User: A nanobody covers a surface of loops and helices on an NlpC/P60 family protein from unclassified Roseivivax.

Target: MQWSDEWIGLRYAEGARGPHAFDCLGLFIALQKARHGREIPDPACSIQQAVRRRVVAGMKASGDWLPVDRPEAGDALLFRVGRHAVHVGYCLGPRLMLHTEREGPGSVIEDFTFEPWRARLNGVFRFNA

Starting binder: QVQLVESGGGSVQAGGSLRLSCAASGVTSSIRNMGWFRQAPGKQREFVAAIMWRAGLTYYADSVKGRFTITRDNAKNTMYLQMDSLKPEDTAVYYCNAQARRSLYENEDYWGQGTQVTVSS

Folding the sequences together gives this model.
């Protein structure tokens, strides 16, 4: 049984931090802790609010997360949804992510190289240990 | 397909401690997470604590954080709740919960029968 199995089917709720519900940022933070022992600063809000508060920009500028060309397991996948919405997925490998979204069936594994996620992909970032 | 049996409830004075246990049986390989909920008379069931079954990551309601500790023993398929510094407002029936895989994207909730915890002032 894959380690990811227990992370599938969990409900979406904006700002939620688990285990019964997550938003996309909450799920990403939990996976970084569980899989890598990483303590990602938690703004305790949705990713949209974190972007408005410049938390995401601060993390990029700090050098903790470096842009990379080729996705690898553990990377952050940043997406732009429409003009203003941001979304994050946890990279499982070159094609797959574990993520959750408001309009989805809960947390799922999806192929981000297919539409609509391919067109939405706005950056791949790797933790700088 | 999963059966849950709680134990360890009882009566204590404020400031005391209790340890609850929940033993899981049946198709336990399907368990994704386990947790504790409680229901006081006249109130809705509320979340207390939970644990991701394989990863061991724990979660607590604000009202119990720092006083309650959830642990698990995967070999015995048993979850525990250590309750310290108990207050009268912790008085409730405590229910063991498991979310187990029904299908790839769906979980099913299983519940124990509940165990009474009474904290007197």
């Amino acid at each position: 049984m894959q380690w990811s199995d227990e992370w599938i089917g969990l409900r979406y709720a904006e700002g939620a931090r688990g285990p019964h519900a997550f938003d996309c940022l909450g799920l990403f933070i939990a996976l970084q802790k569980a899989r890598h022992g990483r303590e990602i600063p938690d703004p305790a809000c949705s990713i949209q609010q974190a972007v408005r508060r410049r938390v995401v920009a601060g993390m990029k500028a700090s050098g903790d997360w470096l842009p990379v060309d080729r996705p690898e397991a553990g990377d952050a996948l940043l997406f732009r949804v429409g003009r203003h919405a941001v979304h994050v997925g946890y990279c499982l490998g070159p094609r797959l992510m574990l993520h959750t979204e408001r309009e989805g069936p809960g947390s799922v594994i999806e192929d981000f190289t297919f539409e609509p996620w391919r067109a939405r992909l706005n950056g791949v970032f790797r933790f700088n240990a | 397909q999963v059966q849950l049996v709680e134990s360890g409830g009882g009566s204590v004075q404020a400031g005391g401690s209790l340890r609850l246990s929940c033993a899981a049986s049946g198709v336990t390989s399907s368990i994704r997470n386990m947790g504790w909920f409680r229901q006081a008379p006249g109130k809705q069931r509320e979340f207390v604590a939970a644990i991701m079954w394989r990863a061991g990551l724990t979660y607590y309601a604000d009202s119990v954080k720092g006083r309650f500790t959830i642990t698990r023993d995967n070999a015995k398929n048993t979850m525990y709740l250590q309750m310290d510094s108990l207050k009268p407002e912790d008085t409730a029936v405590y229910y063991c919960n498991a979310q187990a895989r029904r299908s790839l994207y769906e979980n099913e909730d299983y519940w124990g029968q509940g165990t009474q915890v009474t904290v007197s002032s």

How does it sit there?

Advisor: Its CDR1 and CDR2 meet the target around Glu6 and Pro19, its framework touches target His20, and CDR3 reaches target Ile8. Numbering runs sequentially along each chain, without an antibody scheme. All structures and outcomes here come from computed models of the interface, not from measurements.

User: The first round makes the edit Y59M in CDR2. True or false: it weakens binding.

Advisor: True, predicted binding is far weaker. Binder Tyr59 rests against target Gly18 and Pro19, whereas the methionine variant cannot be placed reliably. A flexible chain may be a poor substitute for a flat ring against proline. The starting design remains the current lead.

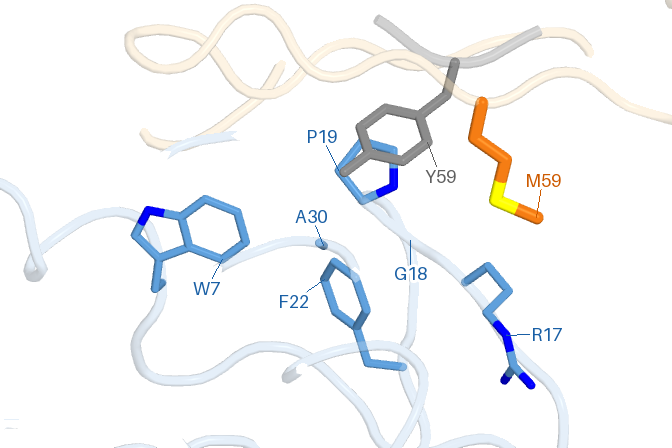
Y59M near target Gly18 and Pro19, with the old side chain gray, the new one orange and target residues blue. In every panel, a dashed line is a polar contact in that particular model; the discussion ignores those that don't recur across predictions.

User: Do R54Y and A55I together lose or gain affinity?

Advisor: They gain predicted affinity, and both enter the current lead. These CDR2 positions give up their backbone hydrogen bonds to target Glu6. Tyr54 still lies against it, while Ile55 touches both Glu6 and target Trp7, which binder Met52 releases. Added nonpolar contact may help, but neither edit can take sole credit.

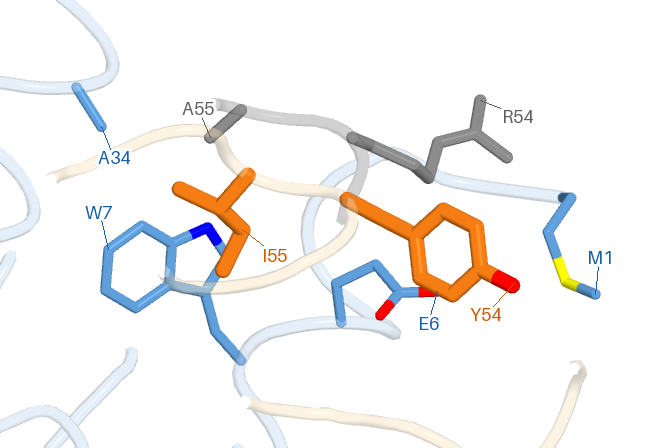
R54Y and A55I beside target Glu6 and Trp7.

User: How would binding shift with N33H in CDR1?

Advisor: It would likely weaken greatly, so Asn33 stays. That asparagine touches target Pro19 and hydrogen-bonds to its backbone. With histidine, no dependable pose emerges; perhaps a rigid ring fits this spot poorly.

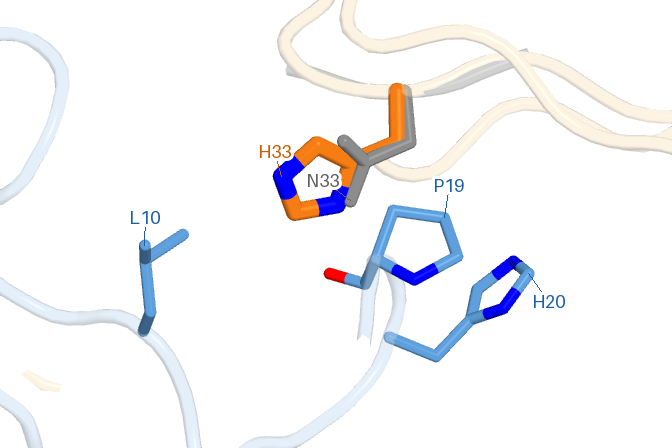
N33H, overlaid on the earlier design's pose, near target Pro19 and His20.

User: Summarise the effect of I55W with Y59M.

Advisor: Much reduced predicted binding, so neither is kept. Binder Ile55 lies against target Glu6 and Trp7, and Tyr59 against target Gly18 and Pro19, but the variant has no trustworthy placement. Y59M does that alone, so this says little about tryptophan.

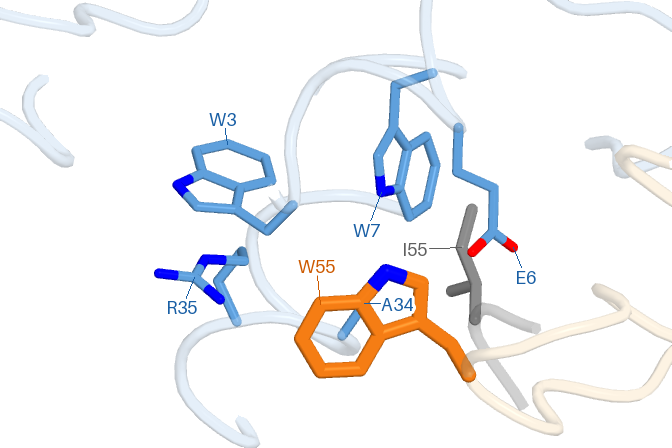
I55W near target Glu6, Trp7 and Ala34.

User: True or false: R32Y with Q99L makes a weaker binder.

Advisor: True, far weaker in the prediction, and both are dropped. In CDR1, Arg32 hydrogen-bonds to the backbone of target Glu6 and Ile8 and touches Leu10. In CDR3, Gln99 meets target His20. Replacing these polar side chains leaves the pose uncertain, and either edit could be responsible.

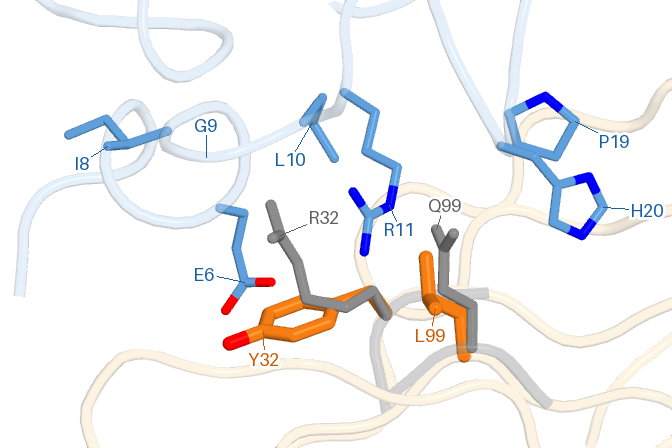
R32Y and Q99L, overlaid on the earlier design's pose, near target Glu6, Ile8 and His20.

User: Does I55S lose or gain affinity against the current lead?

Advisor: It loses a great deal of predicted affinity, so Ile55 stays. Serine hydrogen-bonds to target Glu6 but abandons Trp7. Binder Arg32 also trades its backbone bonds and Leu10 contact for a salt bridge with target Asp5. The new polar contacts apparently cannot replace isoleucine's fit.

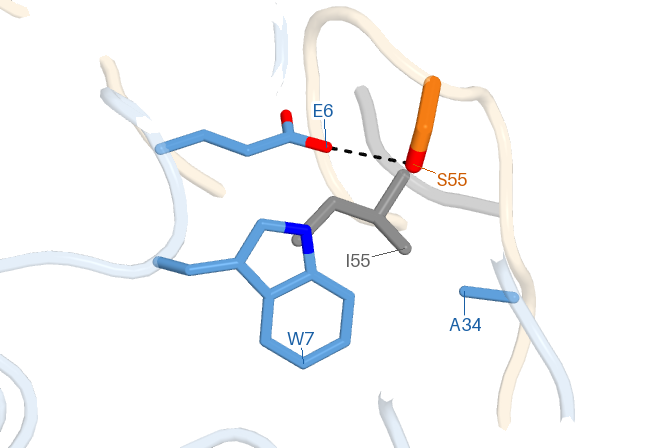
I55S beside target Glu6 and Trp7.

User: How would binding shift if the binder took on Q99E?

Advisor: It would probably strengthen, and Glu99 joins the current lead. Glutamine simply touches target His20, whereas glutamate hydrogen-bonds to it and forms a salt bridge with target Arg11. Adding a complementary charge at nearly the same size seems to outweigh losses elsewhere, including binder Phe37's contact with His20.

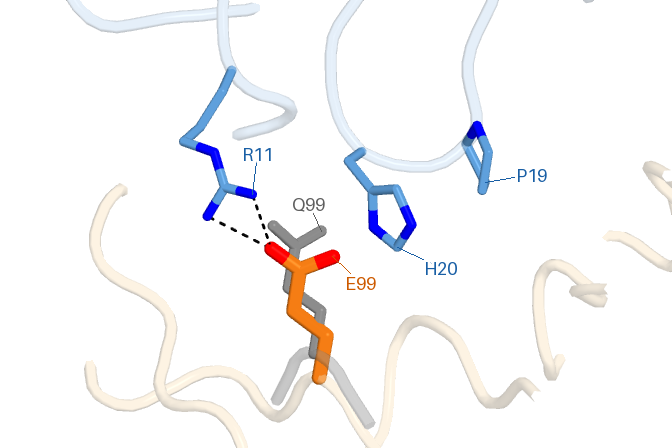
Q99E beside target Arg11 and His20.

User: Sum up the consequence of I55D with E99N.

Advisor: Sharply reduced predicted binding, with no reliable pose, so both are discarded. Aspartate would put a negative charge where isoleucine meets target Glu6 and Trp7, while asparagine removes the charge that pairs with target Arg11. Either could plausibly hurt.

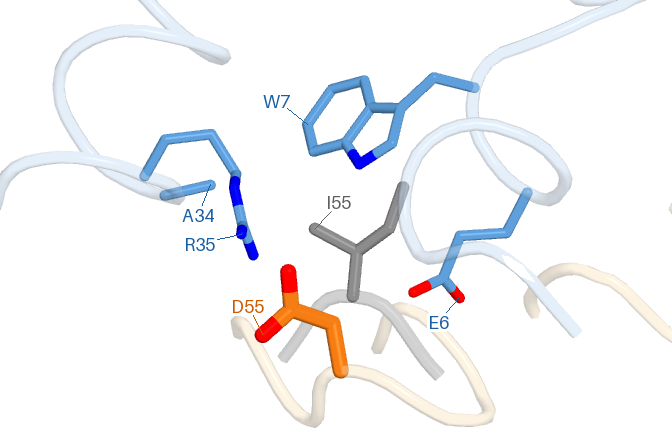
I55D near target Glu6 and Trp7.

User: True or false: R101A with L104N, both in CDR3, weakens binding.

Advisor: True, the computed loss is large, and the current lead stands. Arg101 hydrogen-bonds to the backbone of target Ile8, and Leu104 nestles against that residue. Alanine makes no lasting contact, and asparagine only grazes target Gly9. Binder Arg32 loses its bond to Ile8 too, suggesting that the grip on this loop matters.

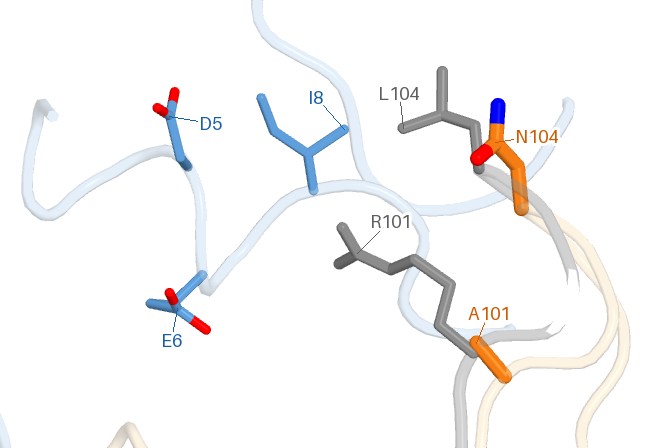
R101A and L104N near target Asp5 and Ile8.

User: Is affinity lost or gained with Y59G and N107D?

Advisor: Much predicted affinity is lost, so neither carries forward. Without the tyrosine ring, Gly59 hardly reaches target Gly18 and Pro19. CDR3 position 107 only brushes target Arg11, as either asparagine or aspartate. The missing ring is the likelier cause, though other contacts rearrange too.

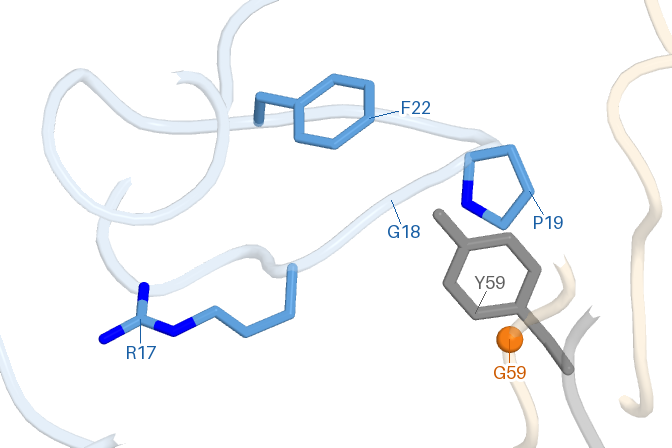
Y59G near target Gly18 and Pro19.

User: What would N33I with Y54R do to binding?

Advisor: It would probably strengthen, and both enter the current lead. Ile33 gives up asparagine's hydrogen bond to the target Pro19 backbone but lies against both Pro19 and His20. The restored Arg54 adds a salt bridge with target Glu6, which tyrosine only touches. Framework Phe37 and Phe47 also regain His20. Nonpolar fit and charge pairing may both contribute.

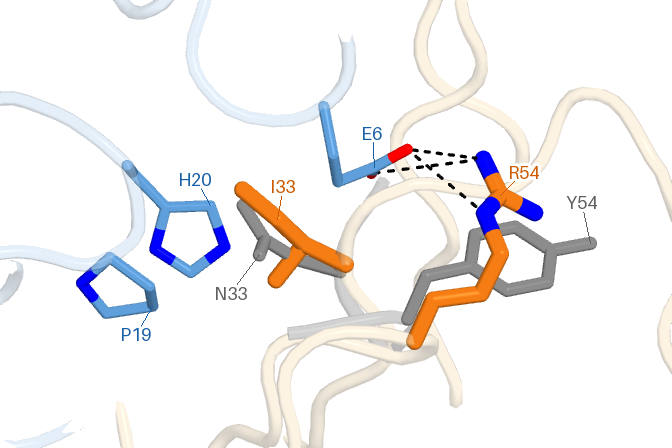
N33I and Y54R beside target Glu6, Pro19 and His20.

User: Summarise the binding consequence of I55Y.

Advisor: Greatly reduced binding is predicted, so Ile55 is retained. Tyrosine hydrogen-bonds to target Trp7 and the Trp3 backbone, and touches Trp7 and Ala34, but loses isoleucine's contact with Glu6. Those contacts alone do not explain so large a drop; the ring may be too bulky.

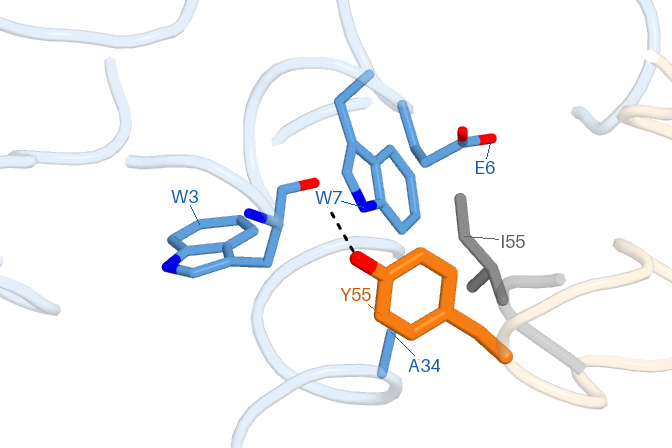
I55Y among target Trp3, Glu6, Trp7 and Ala34.

User: True or false: Y59N with Y105S gives a weaker binder.

Advisor: True, it is modelled as weaker, and both tyrosines stay. Asn59 hydrogen-bonds to the target Gly18 backbone but loses Pro19. In CDR3, Tyr105 spans target Ile8, Gly9, Pro105 and Val108, while serine holds none of them steadily. Lost ring surface at either site could account for this.

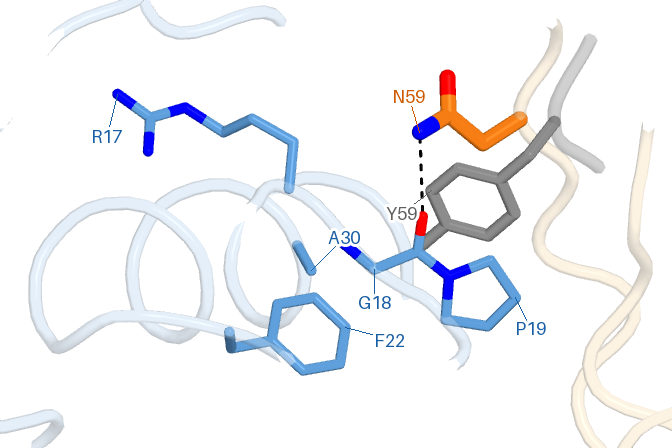
Y59N near target Gly18 and Pro19.

User: Does the I55L and Y105L variant lose or gain affinity?

Advisor: It loses heavily in predicted affinity and is set aside. Leu55 keeps isoleucine's partners, target Glu6 and Trp7, but Leu105 retains only target Pro105 from tyrosine's broad patch. That points toward binder position 105, although leucine's different branching at 55 may also cost something.

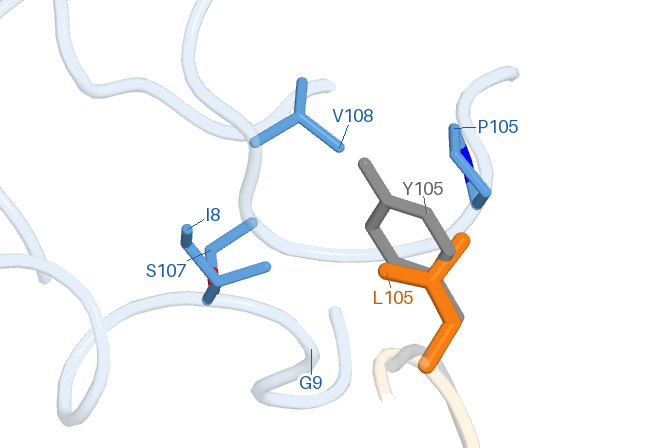
Y105L near target Ile8, Gly9, Pro105 and Val108.

User: How would binding shift with R32K?

Advisor: It would probably stay about the same, and the current lead keeps Arg32. Lysine retains the hydrogen bond to the target Glu6 backbone and adds a salt bridge with that residue, but lets go of Ile8 and Leu10. The trade seems even, suggesting either long, positive side chain can serve.

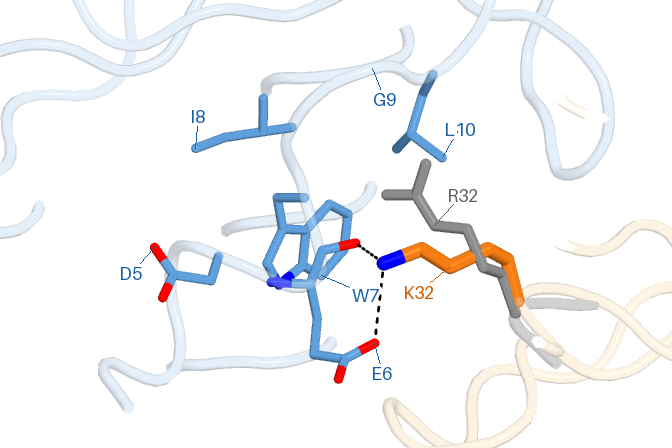
R32K beside target Glu6, Ile8 and Leu10.

User: Summarise what I33F with R54I does.

Advisor: Predicted binding falls steeply, so both are dropped. Phe33 keeps target Pro19 and His20 and adds Leu10, but binder Phe37 and Phe47 lose His20, even as Glu99 gains contact with it. Ile54 touches target Glu6 without arginine's salt bridge. Crowding by the ring, the lost charge, or both may be responsible.

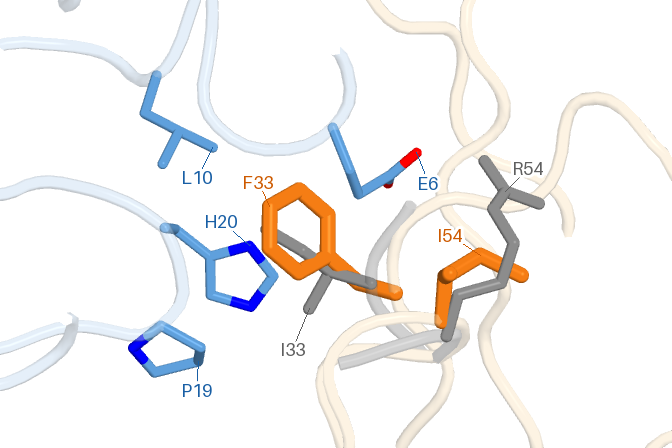
I33F and R54I near target Glu6, Leu10, Pro19 and His20.

User: True or false: I55N with Y59W weakens binding.

Advisor: True, weaker binding is expected, and the current lead is unchanged. Trp59 keeps target Gly18 and Pro19, adds Phe22, and hydrogen-bonds to the Arg17 and Gly18 backbone. Asn55 hydrogen-bonds to target Glu6 but leaves Trp7, and binder Arg54 loses its salt bridge. Those losses could mask a useful tryptophan, which is not tested alone.

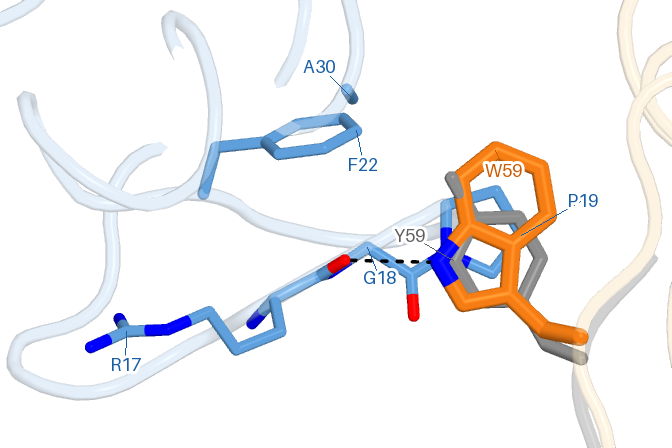
Y59W beside target Arg17, Gly18, Pro19 and Phe22.

User: Do R54P and Y105M lose or gain affinity?

Advisor: They lose predicted affinity, and neither is adopted. Pro54 touches target Glu6 but cannot form arginine's salt bridge. Met105 keeps target Gly9 and Pro105 while losing Ile8 and Val108, so it seems to cover less than tyrosine. The effects cannot be separated.

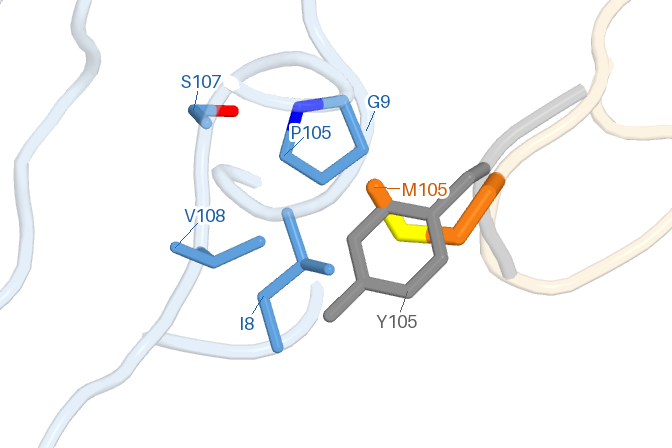
Y105M near target Ile8, Gly9, Pro105 and Val108.

User: Which design comes out best overall?

Advisor: The one carrying N33I, A55I and Q99E, with position 54 back at its original arginine. It has a confidently modelled interface and is predicted to bind far better than the starting design.

Final binder: QVQLVESGGGSVQAGGSLRLSCAASGVTSSIRIMGWFRQAPGKQREFVAAIMWRIGLTYYADSVKGRFTITRDNAKNTMYLQMDSLKPEDTAVYYCNAEARRSLYENEDYWGQGTQVTVSS

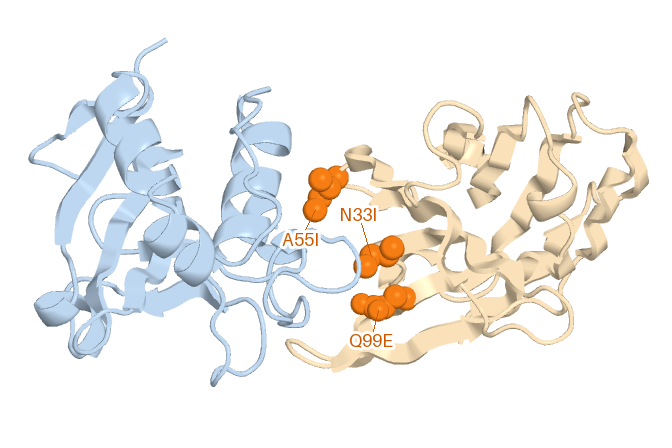
The whole final complex, with the target pale blue, the binder pale orange and side chains that differ from the start as orange spheres.

User: What does this target want from a binder?

Advisor: The predictions favor close nonpolar fit bordered by complementary charges. Around target Gly18, Pro19 and His20, they favor binder Tyr59 and Ile33, supported by Phe37, Phe47, Ala50 and Met52. Against target Glu6 and Trp7, they favor Ile55: both the smaller serine and the larger tyrosine do much worse.

Along target Asp5 to Ile8, they favor long, positive side chains, namely arginine or lysine at binder position 32 and arginine at 54 and 101. Binder Leu104 and Tyr105 cover target Ile8, with the tyrosine reaching Pro105 and Val108. The evidence for 54, 101, 104 and 105 comes only from paired edits. Glutamate is favored at binder position 99, although its salt bridge with target Arg11 is not among the final model's contacts.

The predictions argue against rings at binder position 33, losing the ring at 59 or 105, and trading well-fitted nonpolar contact at 55 for extra hydrogen bonds.